# Reshaping a helical minibinder against a DUF234 protein

Our target is a DUF234 domain-containing protein from Actinomycetes: MRPEWTDLERPGSAAQVWKRSQATFCSQVLGPHFEHLARLWTRWHADVSTLGGRRTRVVSGVLPDPANRTSHEIDVVAFSRMDDGREKILAIGEAESGDVIGRAHLDRLERTRALLMARDERATPETRLLLFSVAGFMPHLEEMARAREDVQLVDLERLYGGS

Our starting binder, 90 residues long: EEEEEEEEEEERREYLEEYEELLEKKRVFKRFMEAVEEAVEEELEEAEEEDDEEAKEFIESGSRRIFKIFRQLFEILKRITEDYKERYLR

Predicted starting complex, target first:
Amino acid sequence: MRPEWTDLERPGSAAQVWKRSQATFCSQVLGPHFEHLARLWTRWHADVSTLGGRRTRVVSGVLPDPANRTSHEIDVVAFSRMDDGREKILAIGEAESGDVIGRAHLDRLERTRALLMARDERATPETRLLLFSVAGFMPHLEEMARAREDVQLVDLERLYGGS
Amino acid sequence: EEEEEEEEEEERREYLEEYEELLEKKRVFKRFMEAVEEAVEEELEEAEEEDDEEAKEFIESGSRRIFKIFRQLFEILKRITEDYKERYLR
């Protein structure tokens, strides 16, 4: 169904429809592509030191949270396999294609790590928190991340460089 | 011994399949970028025919930002694909 197409009959409405189409396009097309690219980067391009280990698989996932009647989508989950065959969760991540990433995004990812640790022994306090951004990061988040090895901020330039 | 050779051959086959999937993803993304570019060109032609300079400027400004982002994502995908080939295939 295309409810916005009736707006095309007015001269100024074409620009407004394009503006809405751009936003829908970005959220429904750019977003999923960026999430996939973040997983590819994590799987094939990120340094071992960035993830805190050698990953063997990278997926997306959903963490149920029945206590709050919700679930948490996790755009990136990186696993390693230890020498004894057990798995470890090296990193979890969120990819944001629209908004500048700030403290609220980190807080949500920290809460997701805490919930995961409570229910899955493969997650630890050292599990990396990866934040992937198209639009960039708030300056205070960048400052804080420099002091925390477990927080990794990945902008487009870092995605290209592979570190 | 013979099992190790079969396992290595299967592993190399899996790498080749993953590489082919990366190439296809790159191909699809490029075709997608081209389709968006064509759609923008059509909208610009309509704004020009209507002599709507405000619409023309809006479309040009918005499309420039979007194409810059898509181009950057395409180059990253291309880099990842090339790195995969160099690391896991000969």

The site is largely helical. The binder's first helix runs past the target's Trp44, Leu40, His33 and Trp18, and its second returns from Trp18 toward Leu37, Tyr160 and Trp44. All structures and binding changes here are computed by a predictive model, not measured.

We compare each mutant with the reference, the best design so far. Edits are always in the binder, and in each contact I name the binder's residue first and the target's second.

## 1. I59G and E75P

Both edits fall in the second helix, where Ile59 rests on the target's Trp18 and Glu75 on Tyr160. Carrying them, the binder is predicted to bind far worse than the reference. No reliable pose emerges. Glycine removes a side chain and proline disrupts backbone hydrogen bonding, so both may weaken the helix.

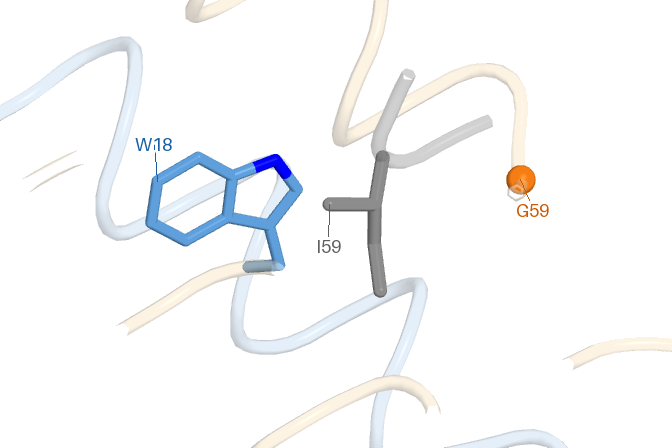
I59G laid onto the starting pose by the target's Trp18, with the old side chain gray, the new orange and the target blue. Throughout, dashed lines are the polar contacts of just the one model drawn; the discussion ignores those that don't recur across predictions.

## 2. F32Y and R87A

Phe32 touches the target's Val29, while Arg87 hydrogen-bonds to the backbone of Trp44, near the like-charged Arg55. Of mutant and reference, the mutant is the weaker predicted binder. Tyr32 still reaches Val29, but Ala87 holds nothing, so the missing hydrogen bond may contribute.

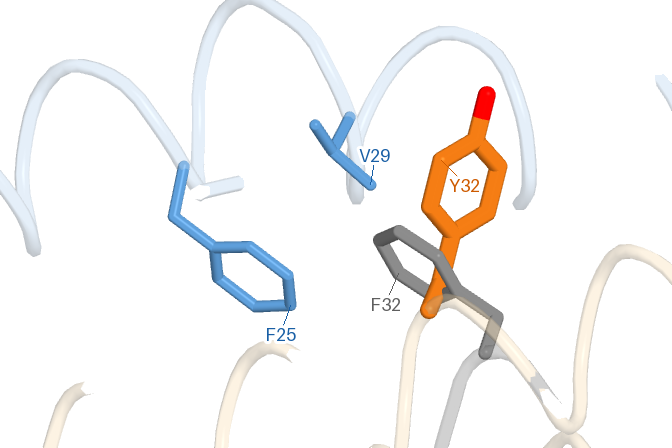
F32Y beside the target's Phe25 and Val29.

## 3. I76L and R79N

Ile76 nestles among the target's Leu37, Leu156, Leu159 and Tyr160, and Arg79 lies against His45 and Tyr160. With these edits, the binder is expected to bind much less tightly. The model cannot place it with confidence. Perhaps leucine branches in the wrong place for this pocket, or asparagine is too short.

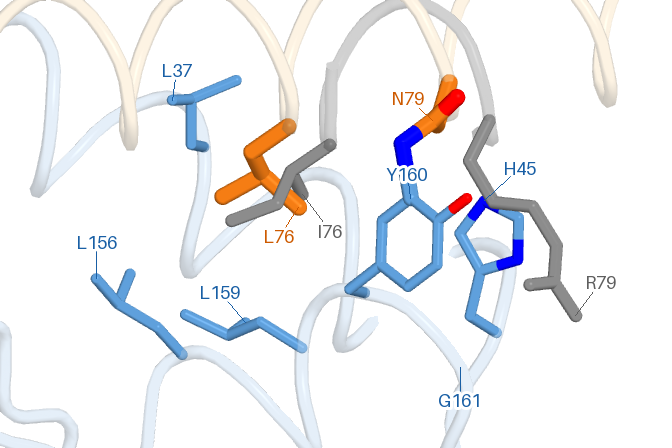
I76L and R79N among the target's Leu37, His45, Leu156, Leu159 and Tyr160.

## 4. D52L, R79L, I80W and Y84V

The binder's Asp52, in the loop, has no lasting contact. Arg79 touches the target's His45 and Tyr160; Ile80 touches Leu40, Trp41, Trp44 and His45; Tyr84 touches Trp44. Predicted affinity goes down. Trp80 reaches Leu37 and hydrogen-bonds to Leu159's backbone, but Leu79 keeps only Tyr160, and Leu52 and Val84 hold nothing. The pose shifts and several first-helix contacts break, possibly to accommodate the bulky tryptophan.

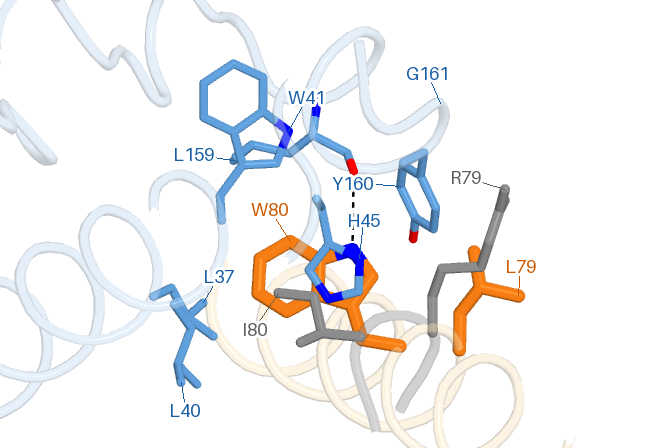
I80W and R79L near the target's Leu37, Trp41, His45, Leu159 and Tyr160.

## 5. L22W, F58Q, G62E and I69V

Leu22 meets the target's Leu40, Phe58 covers Trp18 and Lys19, Gly62 grazes Gln22, and Ile69 touches Leu30 and Val134. Carrying these four edits, the binder is modelled as binding worse. Trp22 adds Trp44, Val69 keeps both partners and Glu62 makes only glancing contact. Gln58 lets go, so uncovering Trp18 is a plausible cost.

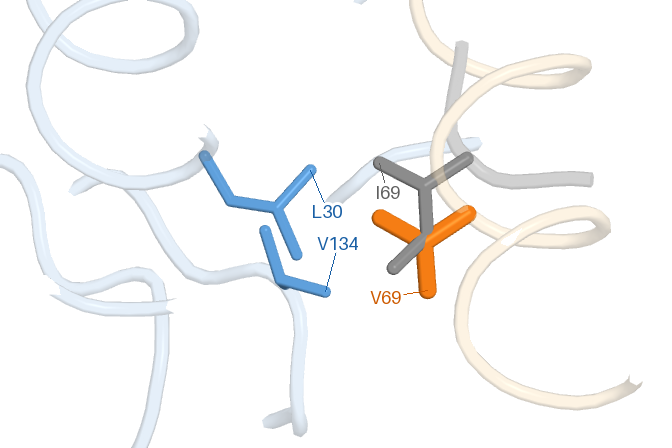
I69V against the target's Leu30 and Val134.

## 6. I80D and Y88V

Ile80 sits among the target's Leu40, Trp41, Trp44 and His45, and Tyr88 leans on Trp44. This mutant is by far the weaker binder in the prediction. It has no dependable pose, probably because aspartate brings a charge into largely nonpolar surroundings, though the smaller Val88 may contribute.

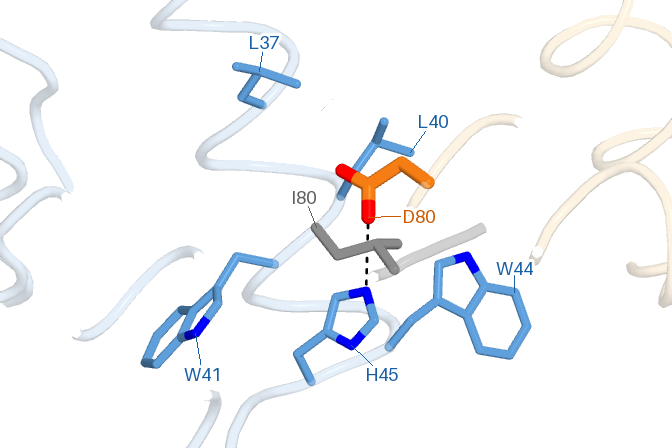
I80D among the target's Leu37, Leu40, Trp41, Trp44 and His45.

## 7. E43L and E46Q

In the first helix, Glu43 lies against the target's Trp18, and Glu46 has no regular partner. With these edits, the binder is expected to bind more tightly, and this becomes our reference. Leu43 covers Val17 and Trp18, while Gln46 touches Ala14 and hydrogen-bonds to Gly12's backbone. The pose shifts, and the binder's Glu50 now hydrogen-bonds to Ala14's backbone. Nonpolar packing bordered by hydrogen bonds seems to suit this end of the site.

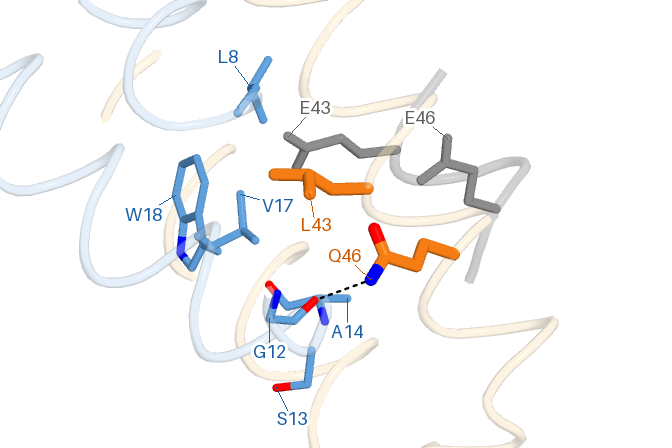
E43L and E46Q beside the target's Gly12, Ala14, Val17 and Trp18.

## 8. I59M and I76V

Ile59 now touches the target's Ala14 and Trp18, and Ile76 still fills its pocket. Predicted affinity drops sharply. Met59 keeps both partners, but Val76 loses Leu156, and Glu50's hydrogen bond disappears. As with leucine earlier, the pocket may be sensitive to shape, though neither edit is tested alone.

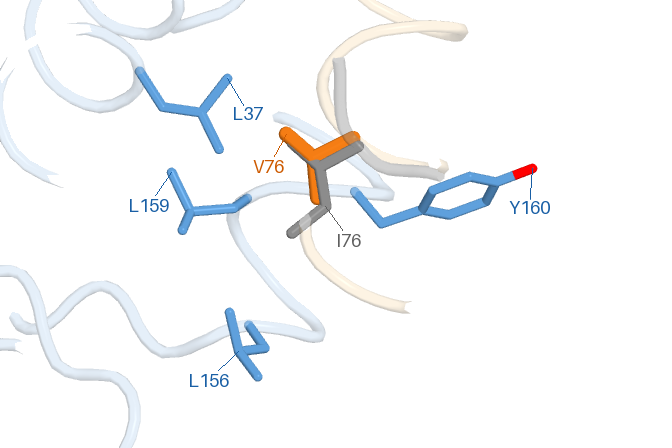
I76V among the target's Leu37, Leu156, Leu159 and Tyr160.

## 9. F58M and L73I

Phe58 lies over the target's Trp18 and Lys19, and Leu73 against Phe34 and Leu37. Carrying this pair, the binder is predicted to bind better, so we keep both. Met58 adds Ala15, Ile73 trades Phe34 for Leu30, and Lys25 gains a hydrogen bond to His36. Unlike glutamine, methionine may offer flexibility while staying nonpolar, but the two edits share the credit.

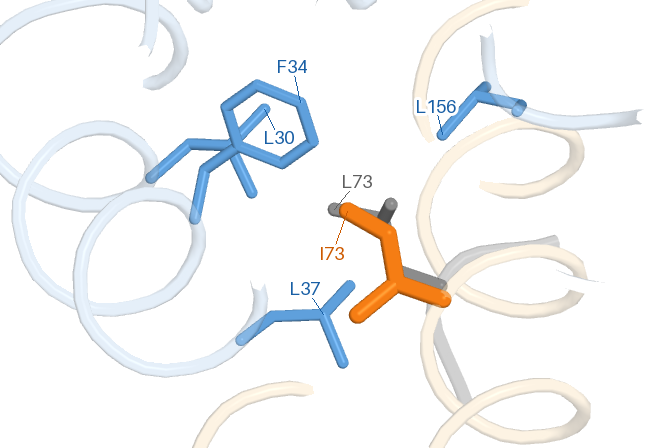
L73I near the target's Leu30, Phe34 and Leu37.

## 10. K25F and L43E

Lys25 hydrogen-bonds to the target's His36, and Leu43 covers Val17 and Trp18. Against the reference, this mutant is a much weaker predicted binder. The pose shifts: Phe25 moves to His33, Glu43 turns to Leu8 and Glu9, and Gln46 loses its hydrogen bond. Together with mutant 7, this suggests that position 43 prefers a nonpolar side chain.

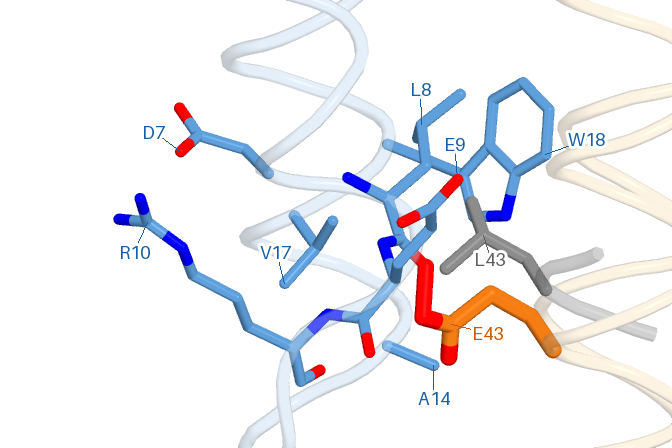
L43E near the target's Leu8, Glu9, Val17 and Trp18.

## 11. I59V and L77N

Ile59 spans the target's Ala14 and Trp18, and Leu77 touches Leu37. With these edits, the binder is expected to bind far less tightly. Val59 loses Ala14, Asn77 only brushes Leu37, and Lys25's hydrogen bond goes. Valine may be too short, or asparagine's polar amide unwelcome beside Leu37.

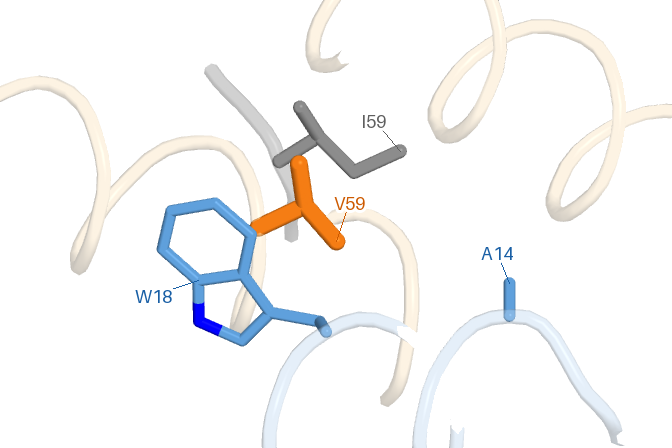
I59V beside the target's Ala14 and Trp18.

## 12. S63W and I76H

Ser63 skims the target's Trp18, while Ile76 occupies the pocket by Leu37. Predicted affinity falls steeply. Trp63 still only skims Trp18. His76 hydrogen-bonds to Leu156's backbone and keeps Tyr160, but gives up packing against all three leucines. A polar ring appears to be a poor substitute for that aliphatic fit.

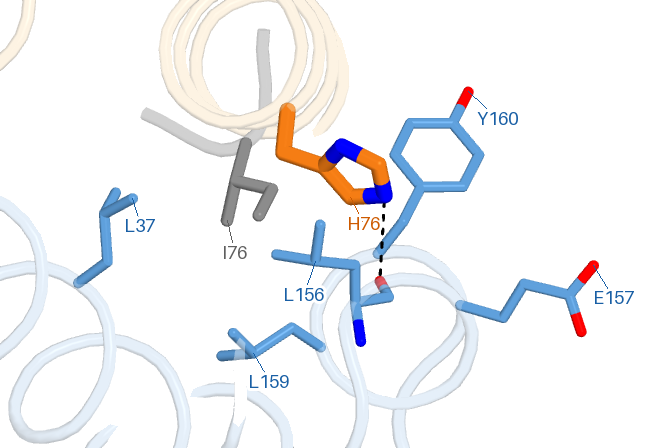
I76H among the target's Leu37, Leu156, Leu159 and Tyr160.

## 13. A39M and E75P

Ala39 just reaches the target's Leu8, and Glu75 rests on Tyr160. Carrying these edits, the binder is modelled as binding worse. Met39 finds Trp18 and Ser21, but Pro75 nearly leaves Tyr160. As in mutant 1, proline may distort the helix right next to the binder's Ile76.

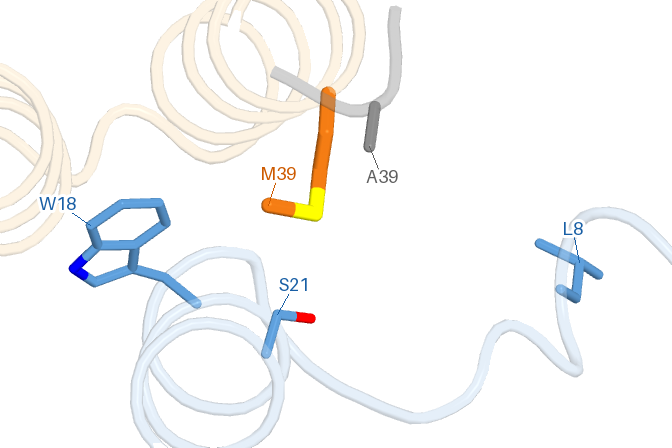
A39M near the target's Leu8, Trp18 and Ser21.

## 14. E50I and R87Y

Glu50 touches the target's Ser13 and hydrogen-bonds to Ala14's backbone, while Arg87 now only grazes Trp44. This mutant comes out as much the weaker predicted binder. Ile50 merely brushes Arg10 and Pro11, Tyr87 holds nothing, and Gln46 and Lys25 lose their hydrogen bonds. Isoleucine's side chain cannot hydrogen-bond, which probably loosens the hold on this stretch of target backbone.

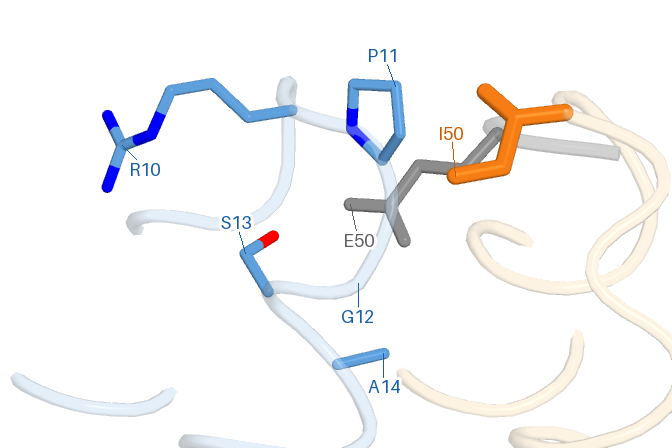
E50I beside the target's Arg10, Pro11, Ser13 and Ala14.

## 15. F32D and L77G

Phe32 touches the target's Val29 and His33, and Leu77 meets Leu37. With these edits, the binder is expected to bind about as tightly, and the reference stays. Asp32 keeps Val29, and Gly77 hardly reaches Leu37. The binder's Phe29 and Phe70 pick up Val29, perhaps compensating. Lost bulk at position 77 therefore seems an unlikely explanation for mutant 11.

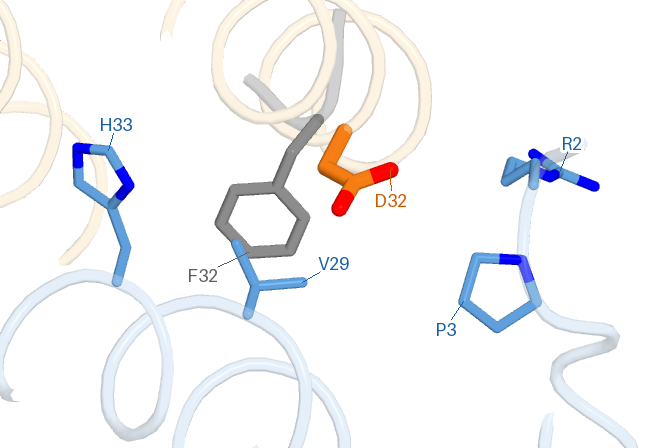
F32D near the target's Val29 and His33.

## 16. E18D, A35E, E37K and I66Q

Glu18 touches the target's Trp44, Ala35 touches Trp5, Glu37 has no stable partner, and Ile66 meets Trp18 and Cys26. Predicted affinity goes up, and we keep all four edits. Asp18 retains Trp44, Glu35 grazes Met1, Lys37 stays free, and Gln66 moves to Phe25. Elsewhere, Leu22 gains Trp44 and Phe70 gains Phe25. That packing may help, but the contacts do not single out a cause.

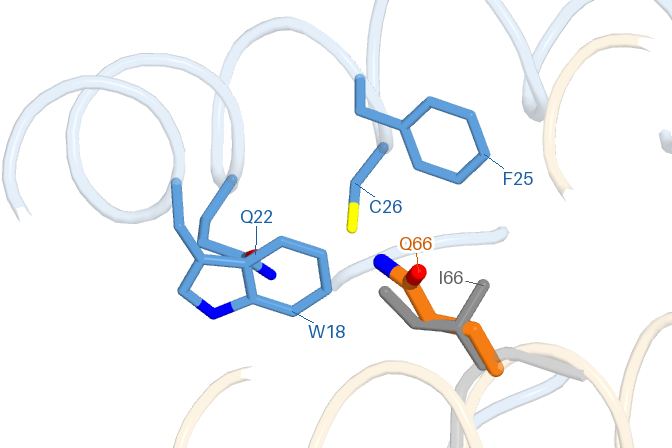
I66Q among the target's Trp18, Gln22, Phe25 and Cys26.

## What the predictions favor

Mutant 16 is our best design: EEEEEEEEEEERREYLEDYEELLEKKRVFKRFMEEVKEAVEELLEQAEEEDDEEAKEMIESGSRRQFKIFRQIFEILKRITEDYKERYLR

It carries E43L, E46Q, F58M, L73I, E18D, A35E, E37K and I66Q. Its modelled interface is confident, and it is predicted to bind far better than the start.

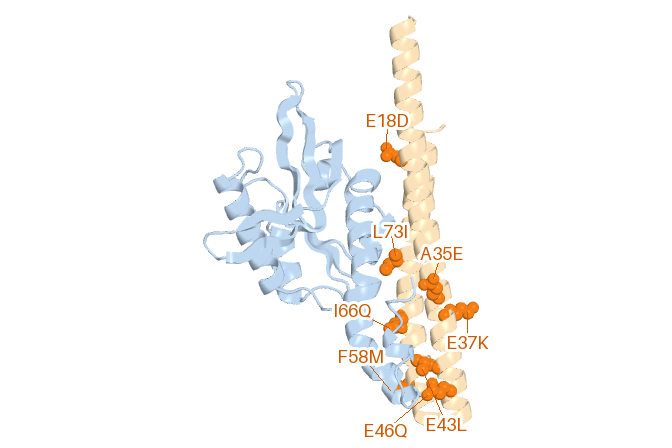
The final complex, target pale blue and binder pale orange, with side chains that differ from the start as orange spheres.

Because edits always come in groups, what we take away about single positions is inference. Around the target's Trp18, the predictions favor nonpolar side chains: the binder's Leu43, Met58 and Ile59. Next door, they favor polar Gln46 and Glu50, bonding to the backbone of the target's Gly12 and Ala14.

Farther along, they favor isoleucine at binder positions 73, 76 and 80, facing the target's Leu37, Leu156, Leu159, Tyr160 and Trp41. The binder's Arg79 and Asp83 border that core with hydrogen bonds to Tyr160's backbone and His45, and its Tyr84 and Tyr88 cover Trp44. Binder positions 32 and 77 can lose bulk, at least together.

The predictions argue against replacing the binder's Ile59 or Ile76, even with close relatives, and against charge at position 43, charge or great bulk at 80, and proline at 75.